Side-chain replacements in a nanobody against Darcynin 1

The target was Darcynin 1, from the Terrabacteria group: MSSPPPPPPVEPAPALTVLLLYTVTPAWLSLSREERRQVEQATLRPLLSRWAPGVRARLYDAEAFTARCSDFAVLEASDLLQFSFFYEALRDTALFTVPYLVVNDLIVGLENGFRHYERQDGLE

The starting nanobody, numbered sequentially along the chain, was: QVQLQESGGGLVQPGGSLRLSCAASGTGFGLIFMGWYRQAPGKERELVASILGGDITGYAESVEGRFTISRDNVKNTLYLQMNSLKPEDTAMYYCRDILRGSWGQGTQVTVSS

Structure prediction before any mutation:
Amino acid sequence: MSSPPPPPPVEPAPALTVLLLYTVTPAWLSLSREERRQVEQATLRPLLSRWAPGVRARLYDAEAFTARCSDFAVLEASDLLQFSFFYEALRDTALFTVPYLVVNDLIVGLENGFRHYERQDGLE
Amino acid sequence: QVQLQESGGGLVQPGGSLRLSCAASGTGFGLIFMGWYRQAPGKERELVASILGGDITGYAESVEGRFTISRDNVKNTLYLQMNSLKPEDTAMYYCRDILRGSWGQGTQVTVSS
Repeated sequence: MSSPPPPPPVEPAPALTVLLLYTVTPAWLSLSREERRQVEQATLRPLLSRWAPGVRARLYDAEAFTARCSDFAVLEASDLLQFSFFYEALRDTALFTVPYLVVNDLIVGLENGFRHYERQDGLE
Repeated sequence: QVQLQESGGGLVQPGGSLRLSCAASGTGFGLIFMGWYRQAPGKERELVASILGGDITGYAESVEGRFTISRDNVKNTLYLQMNSLKPEDTAMYYCRDILRGSWGQGTQVTVSS
């Protein structure tokens, strides 16, 4: 009985990081805290569970810091196709269909892009 | 309110090429998150290719290496270059603004010998 061979060293693929800037709607603001939790449990939590670990999300309250949005999500994805399927499913939920939020902007980046350039170049 | 209009579909022989275009209006801050979808008779609509930002793309396995999604934000136009077409690629092709949830009307692609 032998263990499988160790995988070869793999350079991590660049993580796709998406900032989704959004503003909650009056419909959302009219909900009680318990109702908001129920909406999250019916929409966002199942989707994050279904797409984990390929899509992860952290949510931030931004109203005190900017006028551009009330909140933003930091979404990490392993590739665009998985992110596209996740986003499609998200748009089908009450968050978008009621709607409870409106998208203000989307910002995309690749984590550690400068470090990938340095390693590819071999300069150090 | 994004409005999307596809063009460039048609009849083509197996192994041939087509370039689909999708003209967009009302996009506010551009074509940030876009996709091409297709629906063959009797099948569900499926995502074929998506583009996010300038050069981040994703492709369904069935078209990877043959299709290329691109965009021109100056012209507000999304493209799908389809090479090495197969009968299985026969479908109505739809442009979508994925960020905003808007659909185009579709353009037919038929690949037959």

All structures and binding changes here were computed, and none was measured in the lab.

1. With p.Ser50Tyr, predicted binding suffered badly. Binder Ser50, in CDR2, had rested against target Leu80 and hydrogen-bonded to target Ser84. The tyrosine version could not be placed on the target with confidence, which suggests that the ring was too big for a spot that suited serine. The starting nanobody remained the working design.

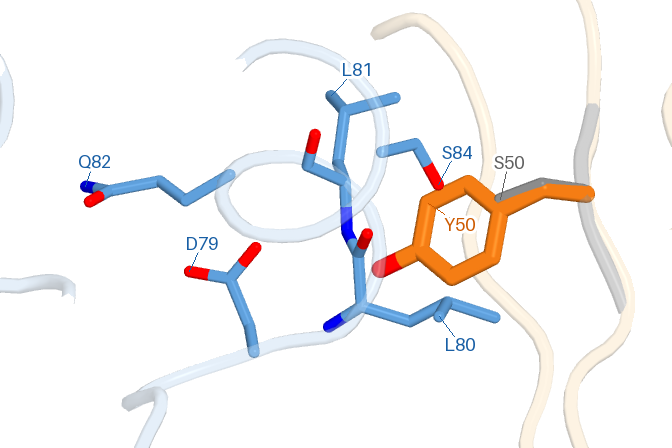
The p.Ser50Tyr variant laid onto the earlier pose near target Leu80, Leu81 and Ser84, with the old side chain gray, the new one orange and target residues blue. These views use one predicted model apiece and draw its polar contacts as dashes; the discussion ignores those that don't recur across predictions.

2. Assessed next, p.Gly54Glu outperformed the working design in the prediction. Neither glycine nor glutamate at this CDR2 position made steady contact with the target, so the contacts did not explain the gain. The replacement was carried forward.

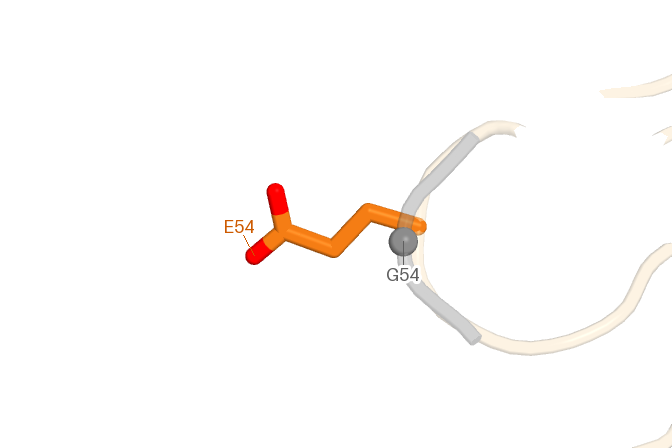
Close-up of p.Gly54Glu, with no target residue near enough to be drawn.

3. The binder was altered by p.Arg100Tyr, and its predicted grip stayed about as it was. This CDR3 residue hydrogen-bonded to target Arg91 through the backbone, which tyrosine did as well as arginine. The ring added packing against target Val103, to no evident benefit, and Arg100 stayed.

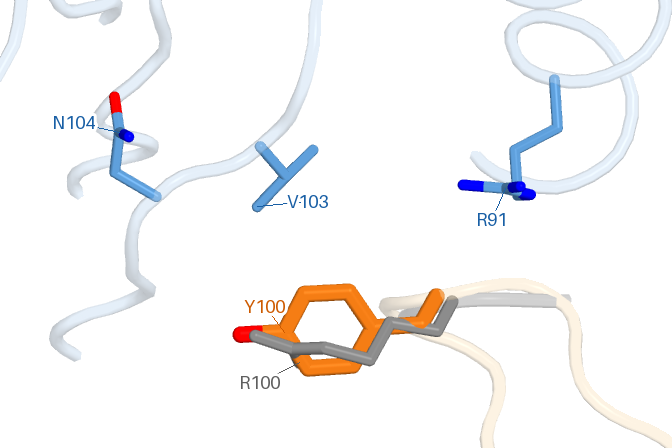
Close-up of p.Arg100Tyr with target Arg91, Val103 and Asn104.

4. Per the model, p.Ile98Gln probably boosted affinity. In CDR3, isoleucine had leaned on target Tyr87, whereas glutamine hydrogen-bonded to target Ser84. Elsewhere, binder Tyr37 gained a hydrogen bond to target Glu88, binder Arg96 regained its original salt bridge to that residue, and binder Leu47 met target Leu81. An amide is a good partner for a serine hydroxyl, and it may have helped the surrounding interface settle. Gln98 joined Glu54 in the working design.

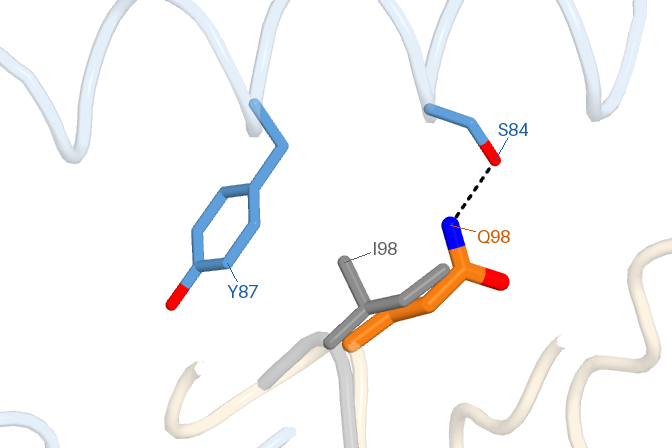
Close-up of p.Ile98Gln with target Ser84 and Tyr87.

5. As for p.Leu99Asn, predicted binding suffered heavily. Leu99, in CDR3, had packed against target Tyr87, Val103 and Leu106, with backbone hydrogen bonds to target Tyr87 and Arg91. Asparagine kept the Arg91 bond and reached Tyr87 with its side chain instead of its backbone, but packed only against Leu106. Binder Gln98 also lost its bond to target Ser84. A polar amide was probably a poor substitute in this largely hydrophobic patch, and Leu99 was retained.

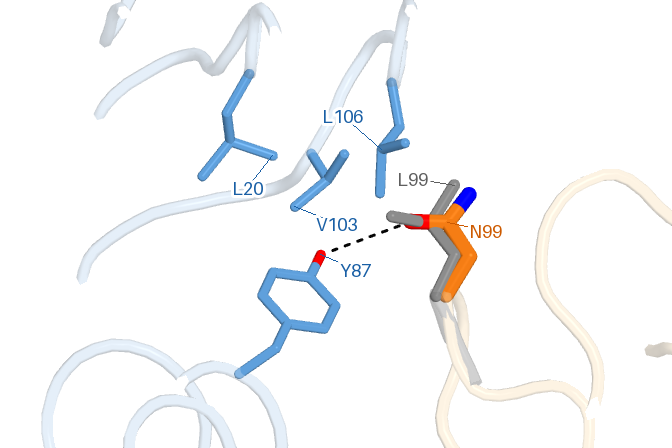
Close-up of p.Leu99Asn with target Leu20, Tyr87, Val103 and Leu106.

6. When p.Gly58Thr was assessed, it fell far below the working design in predicted binding. The CDR2 glycine had only grazed target Leu80 and Leu81, while threonine pressed against them. In exchange, binder Leu47 lost target Leu81, binder Ser50 lost target Leu80, and binder Gln98 lost its bond to target Ser84. The added side chain seems to have acted as a wedge, so Gly58 stayed.

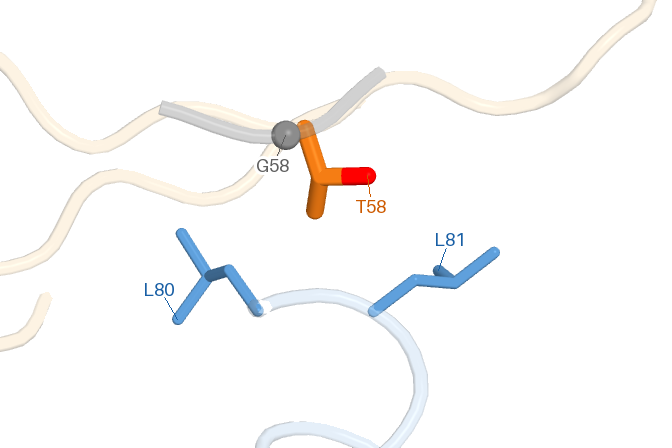
Close-up of p.Gly58Thr with target Leu80 and Leu81.

7. The replacement p.Ile56Leu loosened the binder's predicted grip. Ile56, in CDR2, had bridged target Leu16 and Leu80, but leucine reached only Leu16. The two side chains are equally large and similarly hydrophobic, so the likely difference was shape, with isoleucine branching closer to the backbone. The working design kept Ile56.

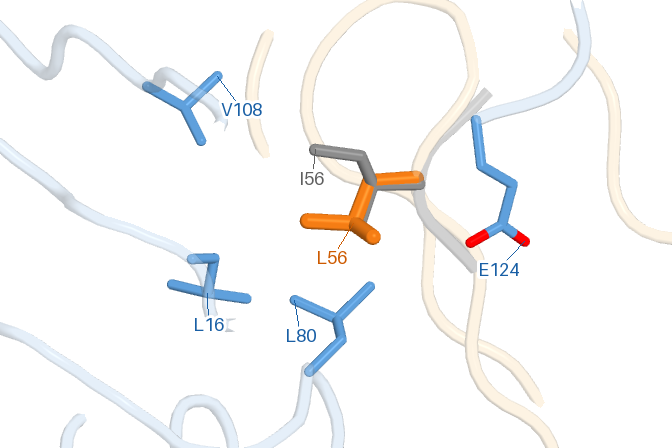
Close-up of p.Ile56Leu with target Leu16, Leu80 and Val108.

8. According to the model, p.Ile51Leu probably did not alter affinity. Isoleucine and leucine each just brushed target Leu80 from this CDR2 position. With so little contact at stake, the change in branching apparently mattered little, and it was not adopted.

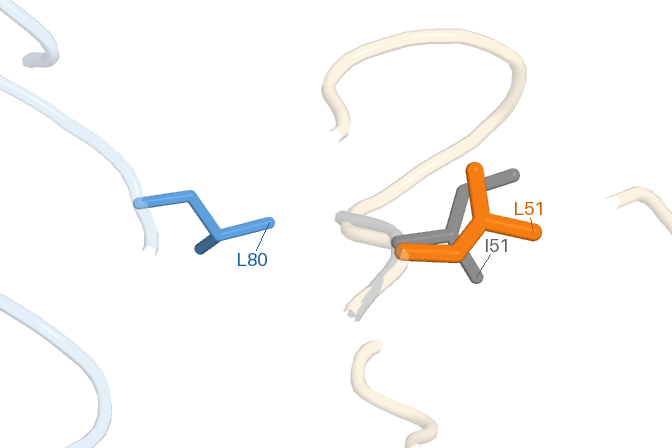
Close-up of p.Ile51Leu with target Leu80.

9. On the matter of p.Gly101Asp, predicted binding suffered. An acid near target Arg91 might have formed a salt bridge, but aspartate, like glycine, hardly touched it. Meanwhile, binder Arg100 lost its backbone bond to Arg91, binder Leu99 left target Val103, and binder Tyr37 lost its bond to target Glu88. CDR3 may have depended on glycine's backbone freedom here, and Gly101 was kept.

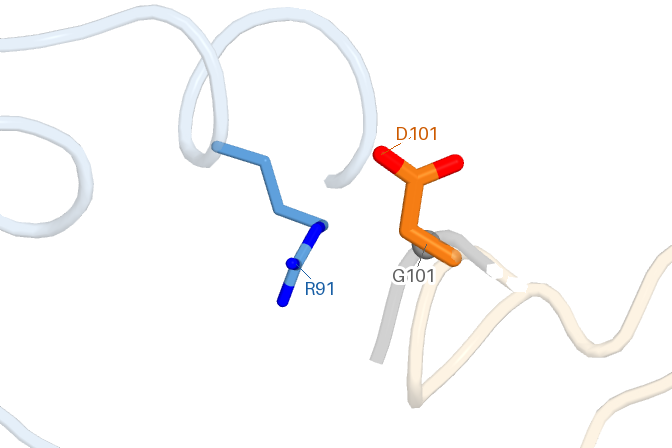
Close-up of p.Gly101Asp with target Arg91.

10. Assessed in turn, p.Phe33Gly greatly underperformed the working design in the prediction. The CDR1 phenylalanine had lain against target Leu80, Phe83, Ser84 and Tyr87, a mostly nonpolar helical surface well suited to an aromatic ring. Without it, no reliable bound arrangement emerged. That pointed to Phe33 as a central anchor, and it stayed.

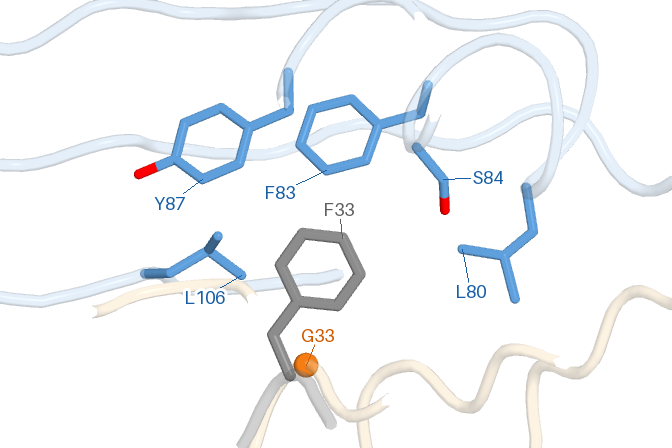
Close-up of p.Phe33Gly with target Leu80, Phe83, Ser84, Tyr87 and Leu106.

11. The binder was altered by p.Phe29Tyr, which left its predicted grip much the same. Phe29, in CDR1, had only skimmed target Asn104 and Asp105, and tyrosine made no lasting contact. The new hydroxyl found no steady partner on the target, and the working design was unchanged.

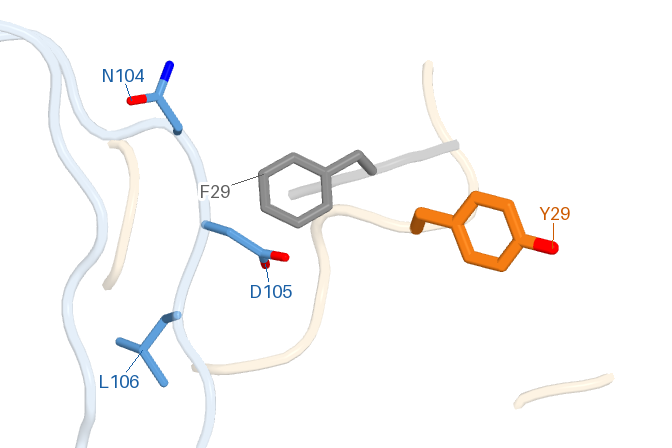
Close-up of p.Phe29Tyr with target Asn104, Asp105 and Leu106.

12. Per the model, p.Ser50Ile probably lowered affinity sharply. Isoleucine packed against target Leu80 and Leu81 but could not make serine's hydrogen bond to target Ser84. Binder Phe33 also lost target Leu80, and binder Leu47 lost target Leu81. Together with the tyrosine in design 1, this suggested that the CDR2 site needed a small residue, ideally one with a hydroxyl. Ser50 was retained.

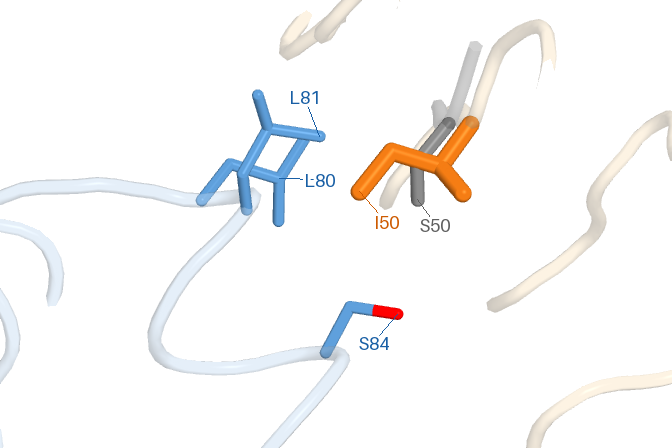
Close-up of p.Ser50Ile with target Leu80, Leu81 and Ser84.

13. With p.Gln98Arg, predicted binding suffered severely. Arginine packed against target Ser84, hydrogen-bonded to its side chain and backbone, and formed a salt bridge with target Glu88. However, binder Phe33 lost target Leu80 and Ser84 while picking up Leu106, and binder Leu47 lost target Leu81. The longer side chain probably won its contacts by displacing the anchor, so a bond to Ser84 was not enough by itself. Gln98 stayed.

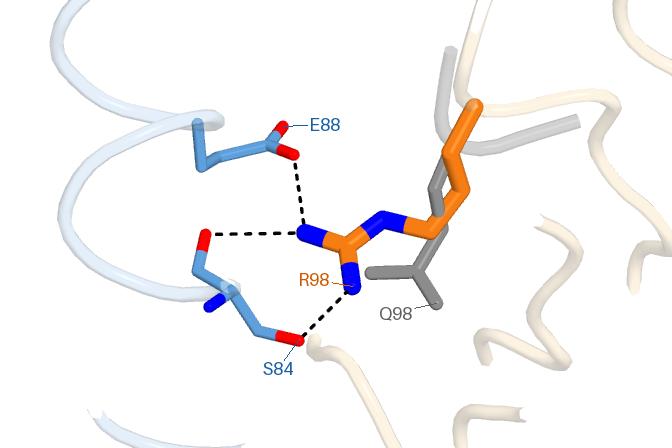
Close-up of p.Gln98Arg with target Ser84 and Glu88.

14. On assessment, p.Leu99Phe underperformed the working design in predicted binding. Phenylalanine preserved the backbone bonds to target Tyr87 and Arg91 and still packed against target Val103 and Leu106. It gave up packing on Tyr87, though, and met target Asp105 instead. Hydrophobicity alone seemed insufficient, with the flat ring fitting less well than leucine, which was kept.

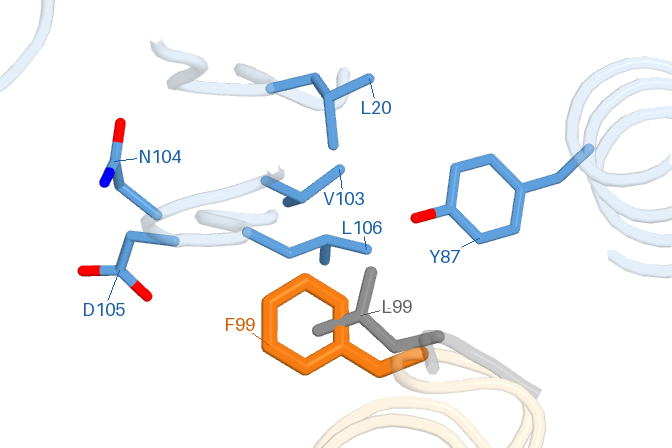
Close-up of p.Leu99Phe with target Tyr87, Val103, Asp105 and Leu106.

15. Altering the binder by p.Leu99Thr loosened its predicted grip. Threonine kept target Val103, Leu106 and the backbone bond to Tyr87, but lost the packing on Tyr87 and the bond to Arg91. Binder Gln98 let go of target Ser84, while binder Phe33 gained target Leu106. The shorter, more polar side chain probably underfilled the patch, and Leu99 remained.

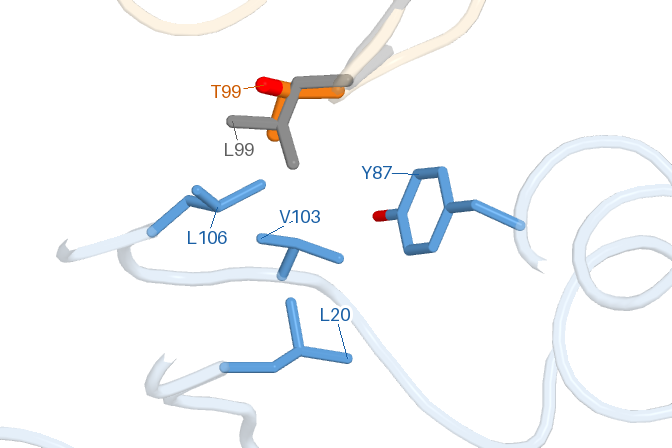
Close-up of p.Leu99Thr with target Leu20, Tyr87, Val103 and Leu106.

16. By the model's estimate, p.Tyr59Leu probably left affinity unchanged. This CDR2 position made only glancing contact with target Leu81, whether it held tyrosine or leucine. The aromatic ring apparently contributed little to the interface, and the working design stayed as it was.

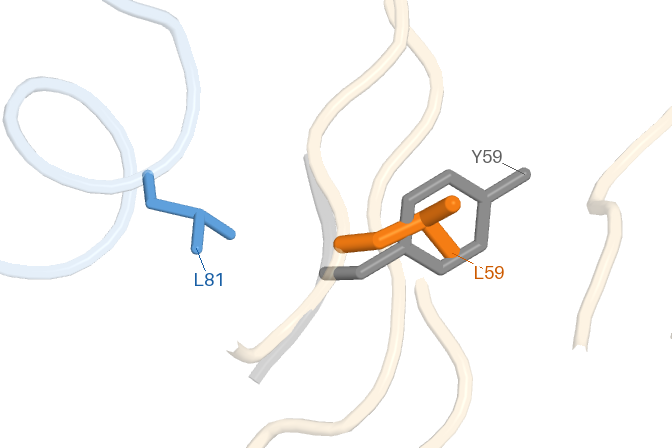
Close-up of p.Tyr59Leu with target Leu81.

17. In the case of p.Leu99Tyr, predicted binding suffered greatly. Tyrosine retained target Val103, Leu106 and the backbone bond to Arg91, but lost both the packing and the backbone bond to Tyr87. Binder Phe33 also came off target Leu80. Every replacement at position 99 had given up packing on Tyr87, and the costliest, asparagine and tyrosine, had lost the backbone bond to it too. Leucine's fit against Tyr87 therefore looked important, and it was kept.

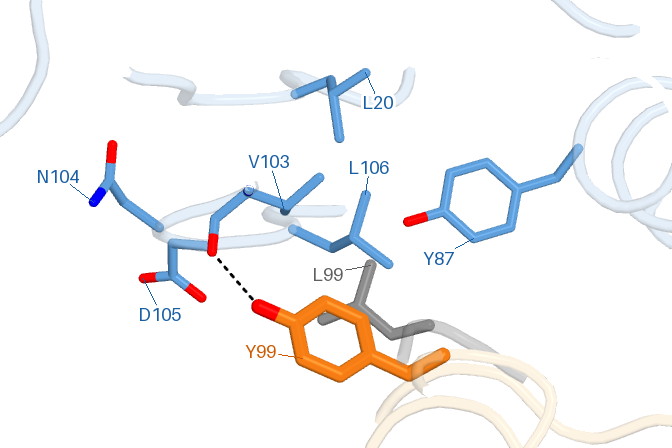
Close-up of p.Leu99Tyr with target Tyr87, Val103, Asp105 and Leu106.

18. Once assessed, p.Ile51Trp trailed the working design in predicted binding. Like isoleucine, tryptophan scarcely reached target Leu80, yet binder Phe33 lost that residue and binder Gln98 lost its bond to target Ser84. Since leucine had been tolerated here, the bulky ring probably acted indirectly, by disturbing the nanobody around CDR2. Ile51 stayed.

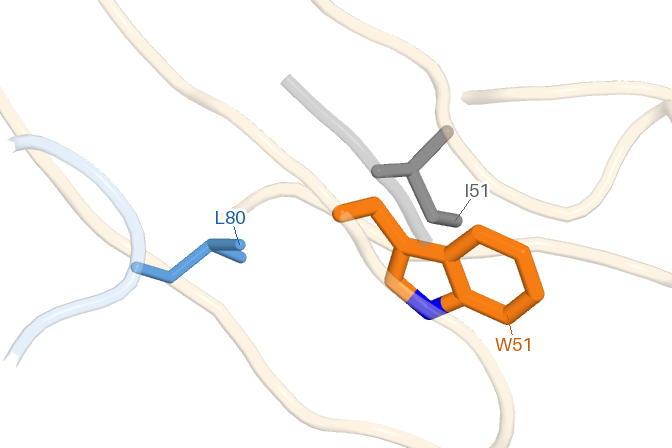
Close-up of p.Ile51Trp with target Leu80.

19. The binder was altered by p.Gln98Trp, and its predicted grip was much loosened. Tryptophan traded the hydrogen bond to target Ser84 for packing against Ser84 and Tyr87, and added a backbone bond to target Arg91. Binder Phe33 and Ser50 both lost target Leu80, and binder Arg96 lost its salt bridge to target Glu88. As with arginine, a large side chain here seemed to crowd out its neighbors, so Gln98 was retained.

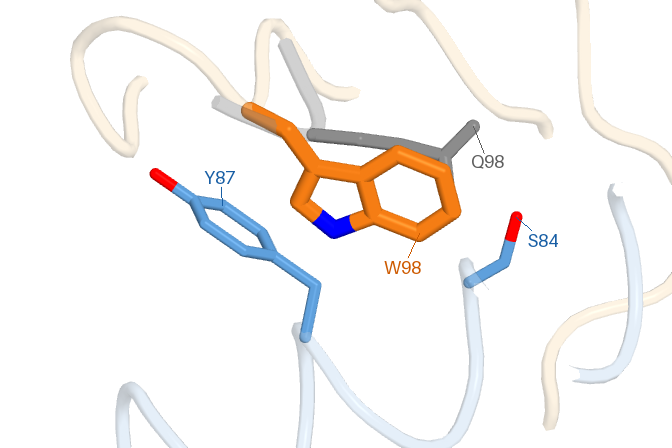
Close-up of p.Gln98Trp with target Ser84 and Tyr87.

The best design overall was design 4, carrying p.Gly54Glu/p.Ile98Gln. It was predicted to bind far better than the starting nanobody, with moderate confidence in its modelled interface.

Its sequence was: QVQLQESGGGLVQPGGSLRLSCAASGTGFGLIFMGWYRQAPGKERELVASILGEDITGYAESVEGRFTISRDNVKNTLYLQMNSLKPEDTAMYYCRDQLRGSWGQGTQVTVSS

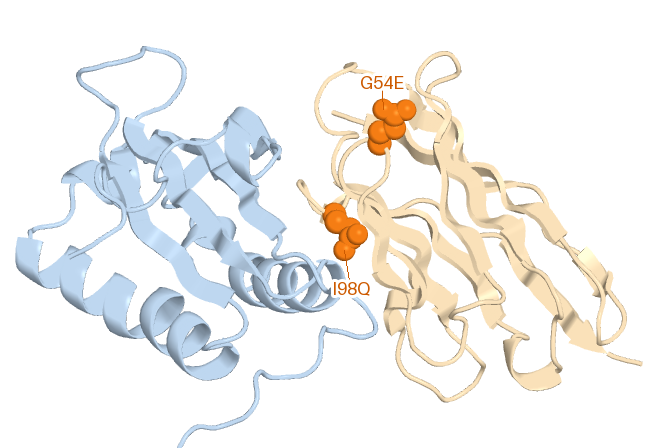
The whole final complex, with the target pale blue, the binder pale orange and the side chains of p.Gly54Glu/p.Ile98Gln as orange spheres.

The predictions favored a close fit along the target's helical surface from Leu80 to Arg91 and the strand residues beside it. On the binder, that meant an aromatic Phe33 against target Leu80, Phe83, Ser84 and Tyr87, and Leu99 against target Tyr87, Val103 and Leu106. A beta-branched Ile56 spanned target Leu16 and Leu80, while a small Ser50 and a neutral, polar Gln98 hydrogen-bonded to target Ser84. Glutamate was preferred over glycine at binder position 54, for reasons the contacts did not reveal.

Binder Tyr37 and Arg96 supplied polar partners for target Glu88, and binder Leu47 and Leu52 added hydrophobic packing, although none of these was varied. Binder positions 29, 51, 59 and 100 each tolerated a replacement without gaining from it.

The predictions disfavored bulk at binder positions 50, 51 and 98, the side chains tried in place of Gly58 and Gly101, removal of the Phe33 ring, and every alternative tried for Leu99. Above all, they disfavored new contacts made at the expense of existing ones, especially those with target Leu80 and Ser84.